Substitutions in a nanobody directed at a putative copper-exporting P-type ATPase A

The target is putative copper-exporting P-type ATPase A from Methanosarcinaceae, possibly a single domain of that protein.

Target sequence: MTQEIININGMMCGHCQATVEKAIKAVKGVKNVKVDLEKKQAAVEYDDAATDMSKIKKAVTDAGYEVVV

Starting nanobody sequence, numbered consecutively along the chain: QVQLQESGGGLVQAGGSLRLSCAASGRTSDIDVMGWFRQAPGKEREFVATVAVSDGDIVYADFVKGRFTLSRDNAKNMVYLQMNSLKPEDTAVYYCGALSWNPSLRPPRNEFYWGQGTQVTVSS

The predicted pose of the binder on its target:
């Protein structure tokens, strides 16, 4: 079980938070996600045998939010 | 592509009320979320209240605690913030913000549009 932080631009409100949490949670292998609007971060817990950060980051960008590299 | 104009700010005593208005113009059909944000001196801009255009769902920040009410007039592309029981801690510049999908960006992404802001000052 792997825990990672993603820095994400463009999340300014509760609707943004809900959208990003939903998008990350829909990725198979993701166990938990928590978005912090003040820190502009998503804390993600996932099974690295089932998925990876590349797929999780793609879910964020497909939802219309920018991953900070 | 989206222009926002706030009004209704001013100076009030603690416990008082103000009503903020925001008019959207330009490409308003692409607005997904609209609402209010604030920025106090030395602090980052923080979310106050927003409404999803598609279903009318409203989310308030925790500090609002029932004191503020967001409403909108879809026909006029207007949102309002009724602020009651104001406290000195509510002193800030209040911004109207709108979230819209921008397919012209590379990569395409959501973009927030902001008004110029309206000052709200609450004296003790």
């Amino acid at each position: 079980m792997t825990q990672e932080i993603i820095n994400i631009n463009g999340m300014m409100c509760g609707h943004c938070q809900a959208t990003v949490e939903k998008a990350i949670k829909a990725v198979k292998g993701v166990k938990n996600v928590k978005v912090d609007l003040e820190k502009k971060q998503a804390a993600v817990e996932y099974d690295d045998a089932a998925t990876d950060m590349s797929k999780i980051k793609k879910a964020v960008t497909d939802a219309g939010y920018e991953v900070v590299v | 592509q989206v222009q926002l104009q706030e009004s209704g700010g001013g100076l009030v005593q603690a416990g008082g009320s103000l009503r903020l208005s925001c008019a959207a113009s330009g490409r308003t059909s692409d607005i997904d979320v609209m609402g209010w944000f604030r920025q106090a001196p030395g602090k980052e801009r923080e979310f106050v209240a927003t409404v999803a255009v598609s279903d009318g769902d409203i989310v308030y920040a925790d500090f609002v605690k029932g004191r503020f009410t967001l409403s909108r007039d879809n026909a006029k592309n207007m949102v309002y913030l009724q602020m009651n029981s104001l406290k000195p801690e509510d002193t800030a510049v209040y911004y109207c913000g709108a979230l819209s999908w921008n397919p012209s960006l590379r990569p395409p992404r959501n973009e927030f549009y902001w008004g110029q802001g309206t000052q709200v000052t609450v004296s003790s």

All structures and binding outcomes described here are computational predictions, not measurements.

1. Computational scoring of V33S against the target places it far below the starting design, which serves as the first reference. In that design, Val33 of the binder's CDR1 rests against His15, a helical residue of the target. With serine, no reliable binding mode emerges, so new contacts cannot be described. Serine is smaller and more polar than valine, which suggests that the histidine ring needs a nonpolar surface here. Val33 is retained.

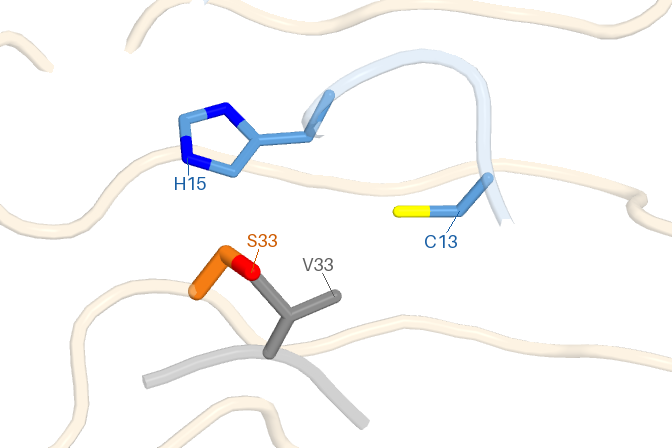
V33S near target Cys13 and His15, with the old side chain in gray, the new one in orange and target residues in blue. Throughout, dashed lines are the polar contacts of just the one model drawn; the description keeps to bonds found in a majority of the models.

2. If V33L/L99V is engineered into the binder, the target is predicted to find it a looser partner. In the reference, Val33 lies against target His15, and Leu99 of CDR3 grazes target Cys16 and Tyr65. Both substitutions preserve hydrophobicity but alter length and branching. The variant cannot be placed on the target with confidence, and the loss cannot be assigned to either change. Neither is kept.

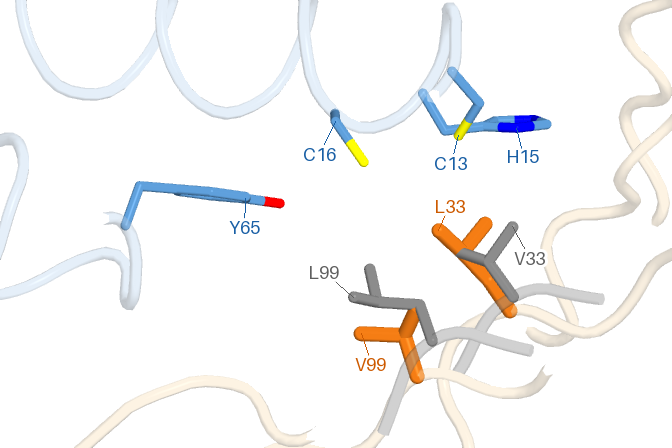
V33L and L99V, with target Cys13, His15, Cys16 and Tyr65.

3. The V33I/V59K variant probably binds more strongly, according to the prediction. Ile33 keeps the contact that valine made with target His15 and offers one more carbon. In CDR2, Val59 touched only His15, whereas Lys59 lies against both Gly14 and His15 of the target helix. The lysine forms no salt bridge, so any benefit may come from its long aliphatic stem. The two contributions are not separated, and the pair becomes the new reference.

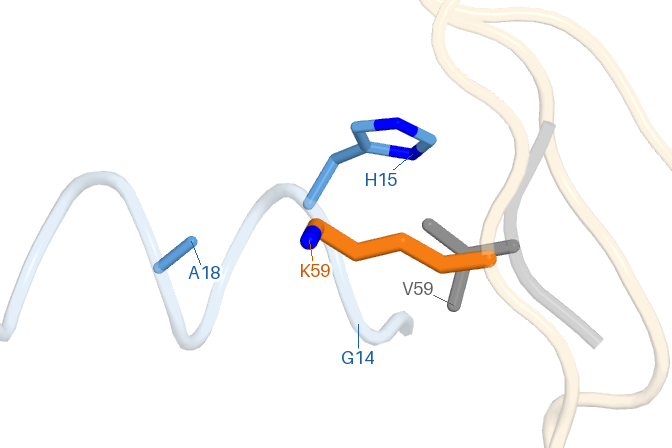
V59K, with target Gly14, His15 and Ala18.

4. It seems that I33L/D57S, when placed in the reference, is inconsequential for predicted binding. Leu33 meets target His15 as isoleucine does. In CDR2, Ser57 reproduces both hydrogen bonds from Asp57 to His15, including the one made through the binder's backbone. Leucine is thus tolerated at position 33 in this setting, which hints that L99V contributed to the loss in variant 2, although the backgrounds differ. The reference is unchanged.

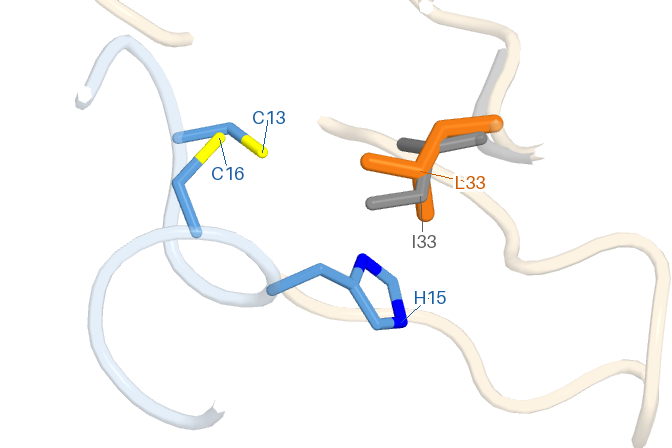
I33L, with target Cys13, His15 and Cys16.

5. Carrying T50W/I58V, the binder forms a modelled interaction that is much weaker than that of the reference. Thr50 of CDR2 sits against target Cys13 and hydrogen-bonds to His15, while binder Ile58 only brushes His15. No credible arrangement of the complex is found for the variant. A bulky indole in place of a small, closely engaged threonine plausibly crowds the site, though it is not tested apart from I58V. Both are discarded.

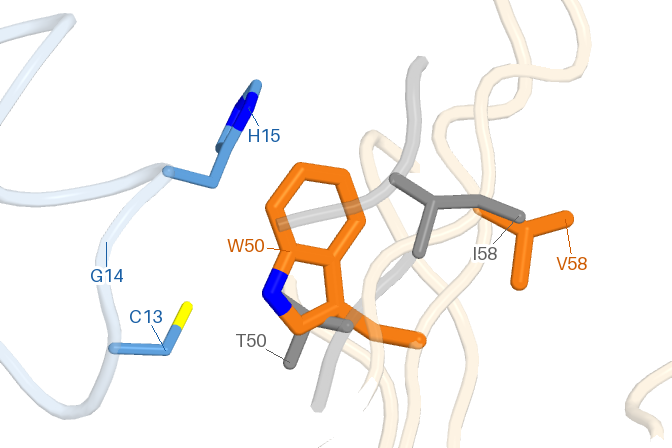
T50W and I58V, with target Cys13, Gly14 and His15.

6. With A52D/D57N, computed affinity holds roughly steady. Ala52 of CDR2 rests on target His15, and the aspartate that replaces it makes only marginal contact. Asn57 preserves both hydrogen bonds to that histidine. Together with variant 4, this suggests that position 57 needs a hydrogen-bonding group more than a negative charge, and that close packing by Ala52 is dispensable in this combination. Neither substitution is adopted.

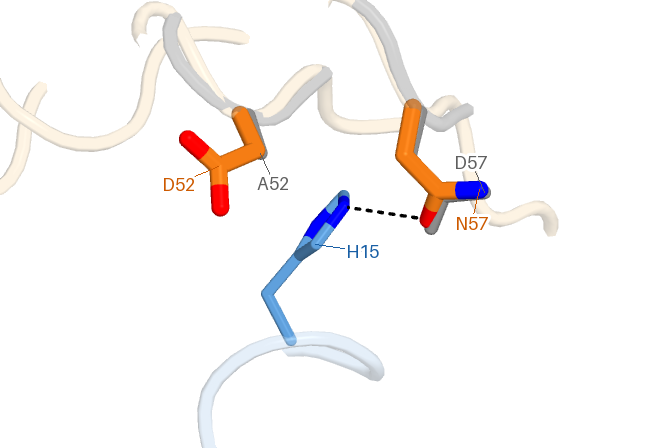
A52D and D57N, with target His15.

7. Computational scoring of L99Y/N110L places it far below the reference. Asn110 of CDR3 hydrogen-bonds to the backbone of target Ala63 and Gly64, lies against Gly64, and also pairs with it backbone to backbone. Leucine cannot supply side-chain hydrogen bonds, and tyrosine adds bulk where binder Leu99 only skims target Cys16 and Tyr65. Either change could explain why the variant has no dependable binding mode, and both are rejected.

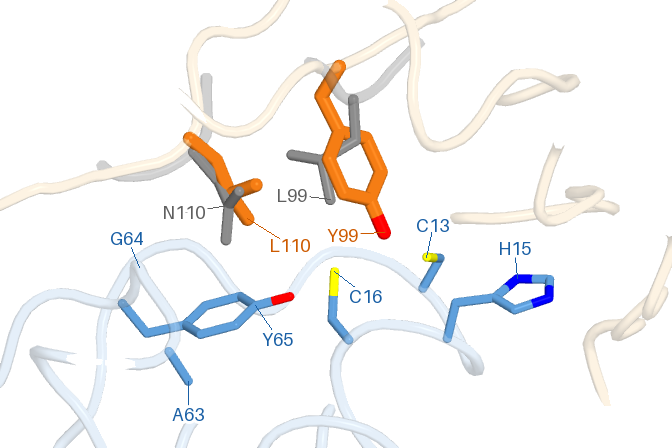
L99Y and N110L, with target Cys13, His15, Cys16, Ala63, Gly64 and Tyr65.

8. If L99Y/R109F is engineered into the binder, the target is expected to find it a much looser partner. Arg109 of CDR3 lies against target Gly64 in the reference, and phenylalanine replaces its flexible, charged chain with a rigid ring. Again the complex cannot be modelled confidently. L99Y is common to this variant and the previous one, so crowding near target Cys16 and Tyr65 is the simplest inference, but the accompanying substitutions may also be harmful. The reference stands.

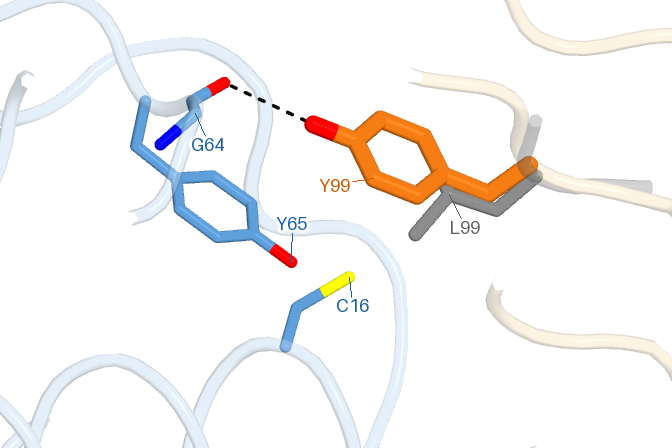
L99Y, with target Cys16, Gly64 and Tyr65.

9. The W101F variant is predicted to bind more strongly. Trp101 of CDR3 lies against target Gly64, whereas the smaller Phe101 scarcely reaches it. The gain belongs to this single substitution, but the contacts do not explain it. One possibility is that a smaller ring lets CDR3 settle more easily beside the target loop. W101F is carried into the reference.

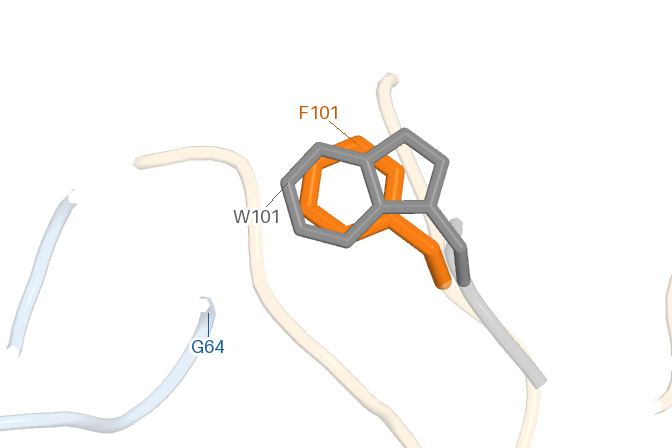
W101F, with target Gly64.

10. It seems that D57S alone, when placed in the reference, makes little difference to computed binding. Binder Ser57 again maintains both hydrogen bonds to target His15. The backbone bond needs no particular side chain, and a hydroxyl evidently substitutes for the carboxylate. This supports the view that charge is unnecessary here and that I33L is also close to neutral in variant 4. Asp57 stays.

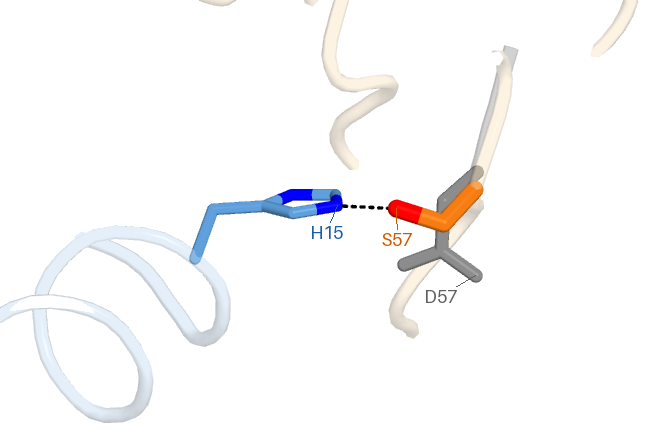
D57S, with target His15.

11. Carrying V51I/I58P, the binder forms a predicted interaction that is weaker than that of the reference. Both CDR2 positions are at the fringe of target His15 before and after, and the differences appear elsewhere. Binder Ala52 gains a backbone hydrogen bond to His15, but Asp57 loses a hydrogen bond to it. A salt bridge that the reference makes between framework Glu44 and Lys40, on a target strand, also disappears. Proline restricts the backbone and may reshape CDR2, although V51I could share responsibility. The pair is dropped.

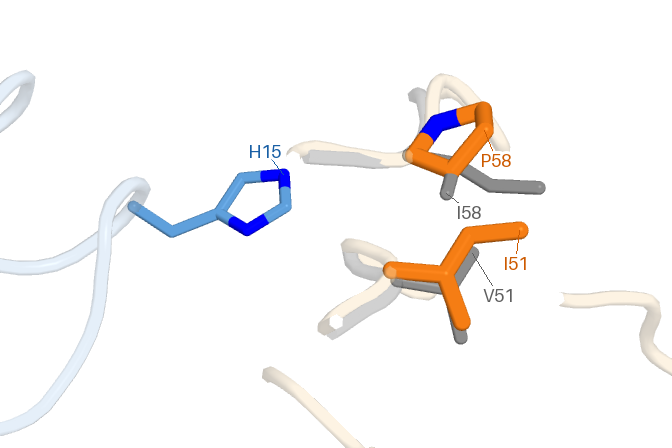
V51I and I58P, with target His15.

12. As a result of I33A, modelled affinity decreases. In the current reference, binder Ile33 covers both Cys13 and His15 of the target, while alanine makes only slight contact with His15. The bridge from binder Glu44 to target Lys40 is lost too. New packing of binder Asn110 on target Tyr65, and of binder Phe112 on target Cys13, does not compensate. Taken with the serine result, this suggests that position 33 needs enough nonpolar volume to reach the target. Ile33 is retained.

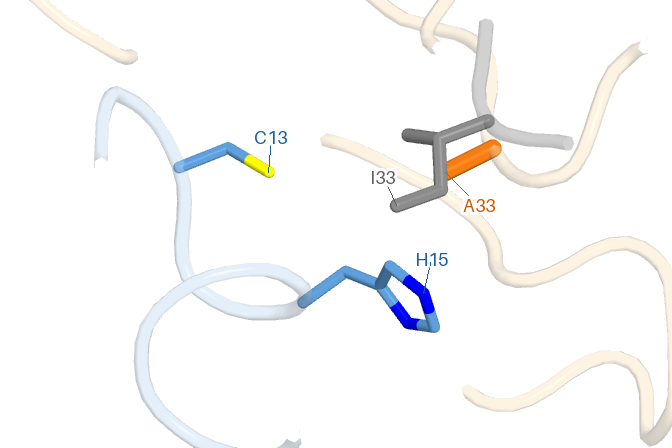
I33A, with target Cys13 and His15.

13. Computational scoring of S100V/F112W places it above the reference. Phe112 of CDR3 lies against target Met12 and Cys16. Trp112 keeps both contacts, extends to Cys13 and hydrogen-bonds to the backbone of target Gly10. An indole suits such a site, since it offers a broad face to sulfur-containing side chains and an NH to a backbone carbonyl. Binder position 100 has no persistent target contact as serine or valine. The contacts therefore point to Trp112, but an indirect effect of Val100 is not excluded. Both enter the reference.

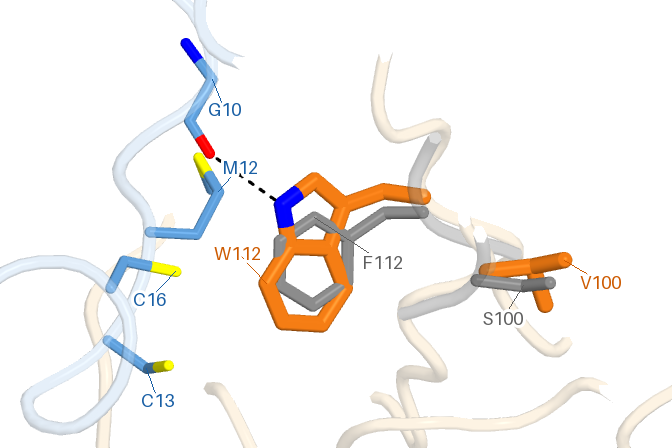
S100V and F112W, with target Gly10, Met12, Cys13 and Cys16.

14. If D32N/E111T is engineered into the binder, the target is predicted to find it a looser partner. Each substitution removes a negative charge, in CDR1 and CDR3 respectively, and neither position touches the target consistently before or after. Contacts shift nearby: binder Phe101 settles on target Ala63 and Gly64, binder Pro108 meets target Asp62, and binder Arg109 leaves Gly64. The acidic residues may help position the loops, but the cause of the loss is unclear. Both are left as they were.

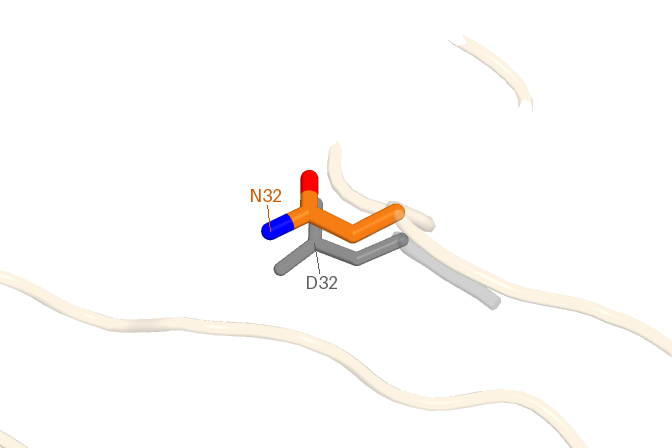
D32N, with no target residue close enough to be drawn.

15. The T50V/N110V variant probably binds much less strongly, going by the prediction. Binder Val50 packs against target Cys13 and His15 but lacks the hydroxyl with which threonine bonds to His15. Binder Val110 keeps the backbone pairing with target Gly64 and touches Tyr65, yet gives up the side-chain hydrogen bonds to Ala63 and Gly64 and the packing on Gly64. Elsewhere in the binder, Asp57 trades a hydrogen bond to His15 for simple packing, Arg109 leaves Gly64, and framework Phe47 gains contact with target Leu37. Nonpolar contact appears to be a poor exchange for these hydrogen bonds, and the variant is set aside.

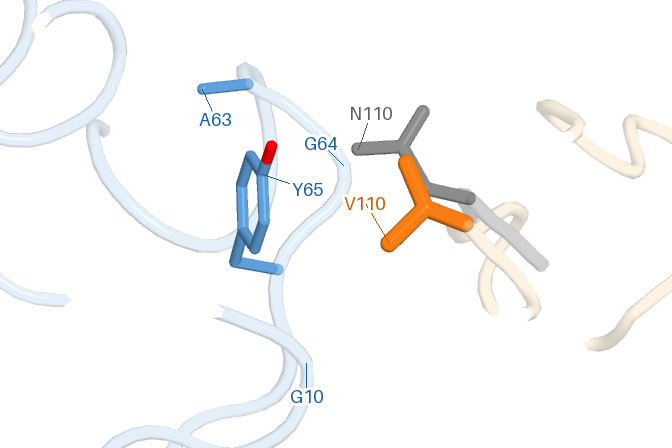
N110V, with target Gly10, Ala63, Gly64 and Tyr65.

16. It seems that K59V/N110V, when placed in the reference, is unfavorable to predicted binding. Binder Val59 touches target Gly14 and His15, as lysine does. Val110 keeps its backbone bond and lies against target Gly64 and Tyr65, but the asparagine's side-chain bonds are again absent, and binder Arg109 again leaves Gly64. The recurring loss implicates N110V, although K59V may contribute. The milder decline than in variant 15 suggests that T50V carries a cost of its own. Neither substitution is kept.

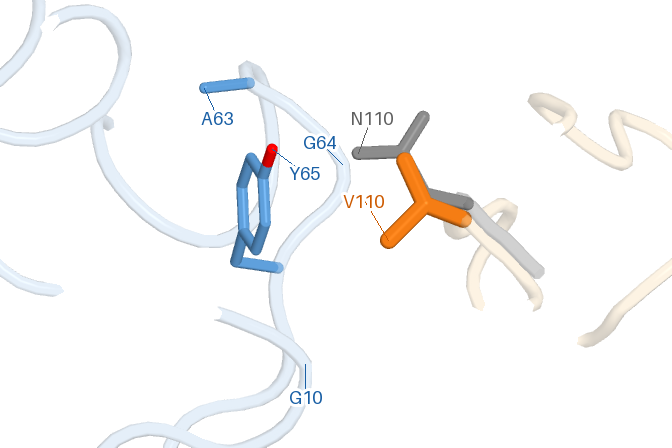
N110V, shown alongside target Gly10, Ala63, Gly64 and Tyr65.

The best design overall is variant 13, which carries V33I/V59K/S100V/W101F/F112W. It is predicted to bind far better than the starting design, and its interface is modelled with moderate confidence.

Final sequence: QVQLQESGGGLVQAGGSLRLSCAASGRTSDIDIMGWFRQAPGKEREFVATVAVSDGDIKYADFVKGRFTLSRDNAKNMVYLQMNSLKPEDTAVYYCGALVFNPSLRPPRNEWYWGQGTQVTVSS

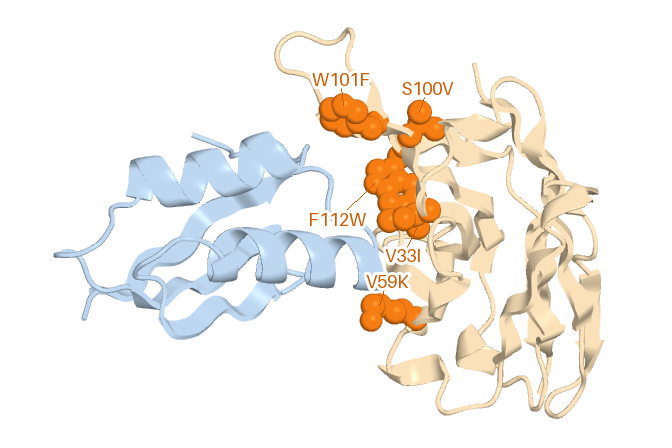
The whole final complex, with the target in pale blue, the binder in pale orange and side chains that differ from the start as orange spheres.

The predictions favor a binder that surrounds the target's Met12 to Cys16 segment with both nonpolar contacts and hydrogen bonds. Target His15 is best served by a medium-sized aliphatic residue at binder position 33, preferably isoleucine, a compact hydroxyl-bearing threonine at 50, and a hydrogen-bonding residue at 57, where aspartate, serine and asparagine all suffice. Lys59 and Ala52 add packing. Target Met12, Cys13 and Cys16 are covered by aromatic residues, with Trp112 also bonding to the Gly10 backbone. Framework Phe37, Phe47 and Trp114 share this surface, and Glu44 pairs with target Lys40, though none of these four is varied. At target Ala63 and Gly64, the models favor the amide of binder Asn110, with Arg109 alongside and phenylalanine over tryptophan at 101.

The predictions disfavor alanine or serine at binder position 33. On the less direct evidence of paired substitutions, they also argue against tryptophan or valine at 50, aliphatic residues at 110, proline at 58, replacing Leu99 with tyrosine or valine, and neutralizing Asp32 and Glu111 together.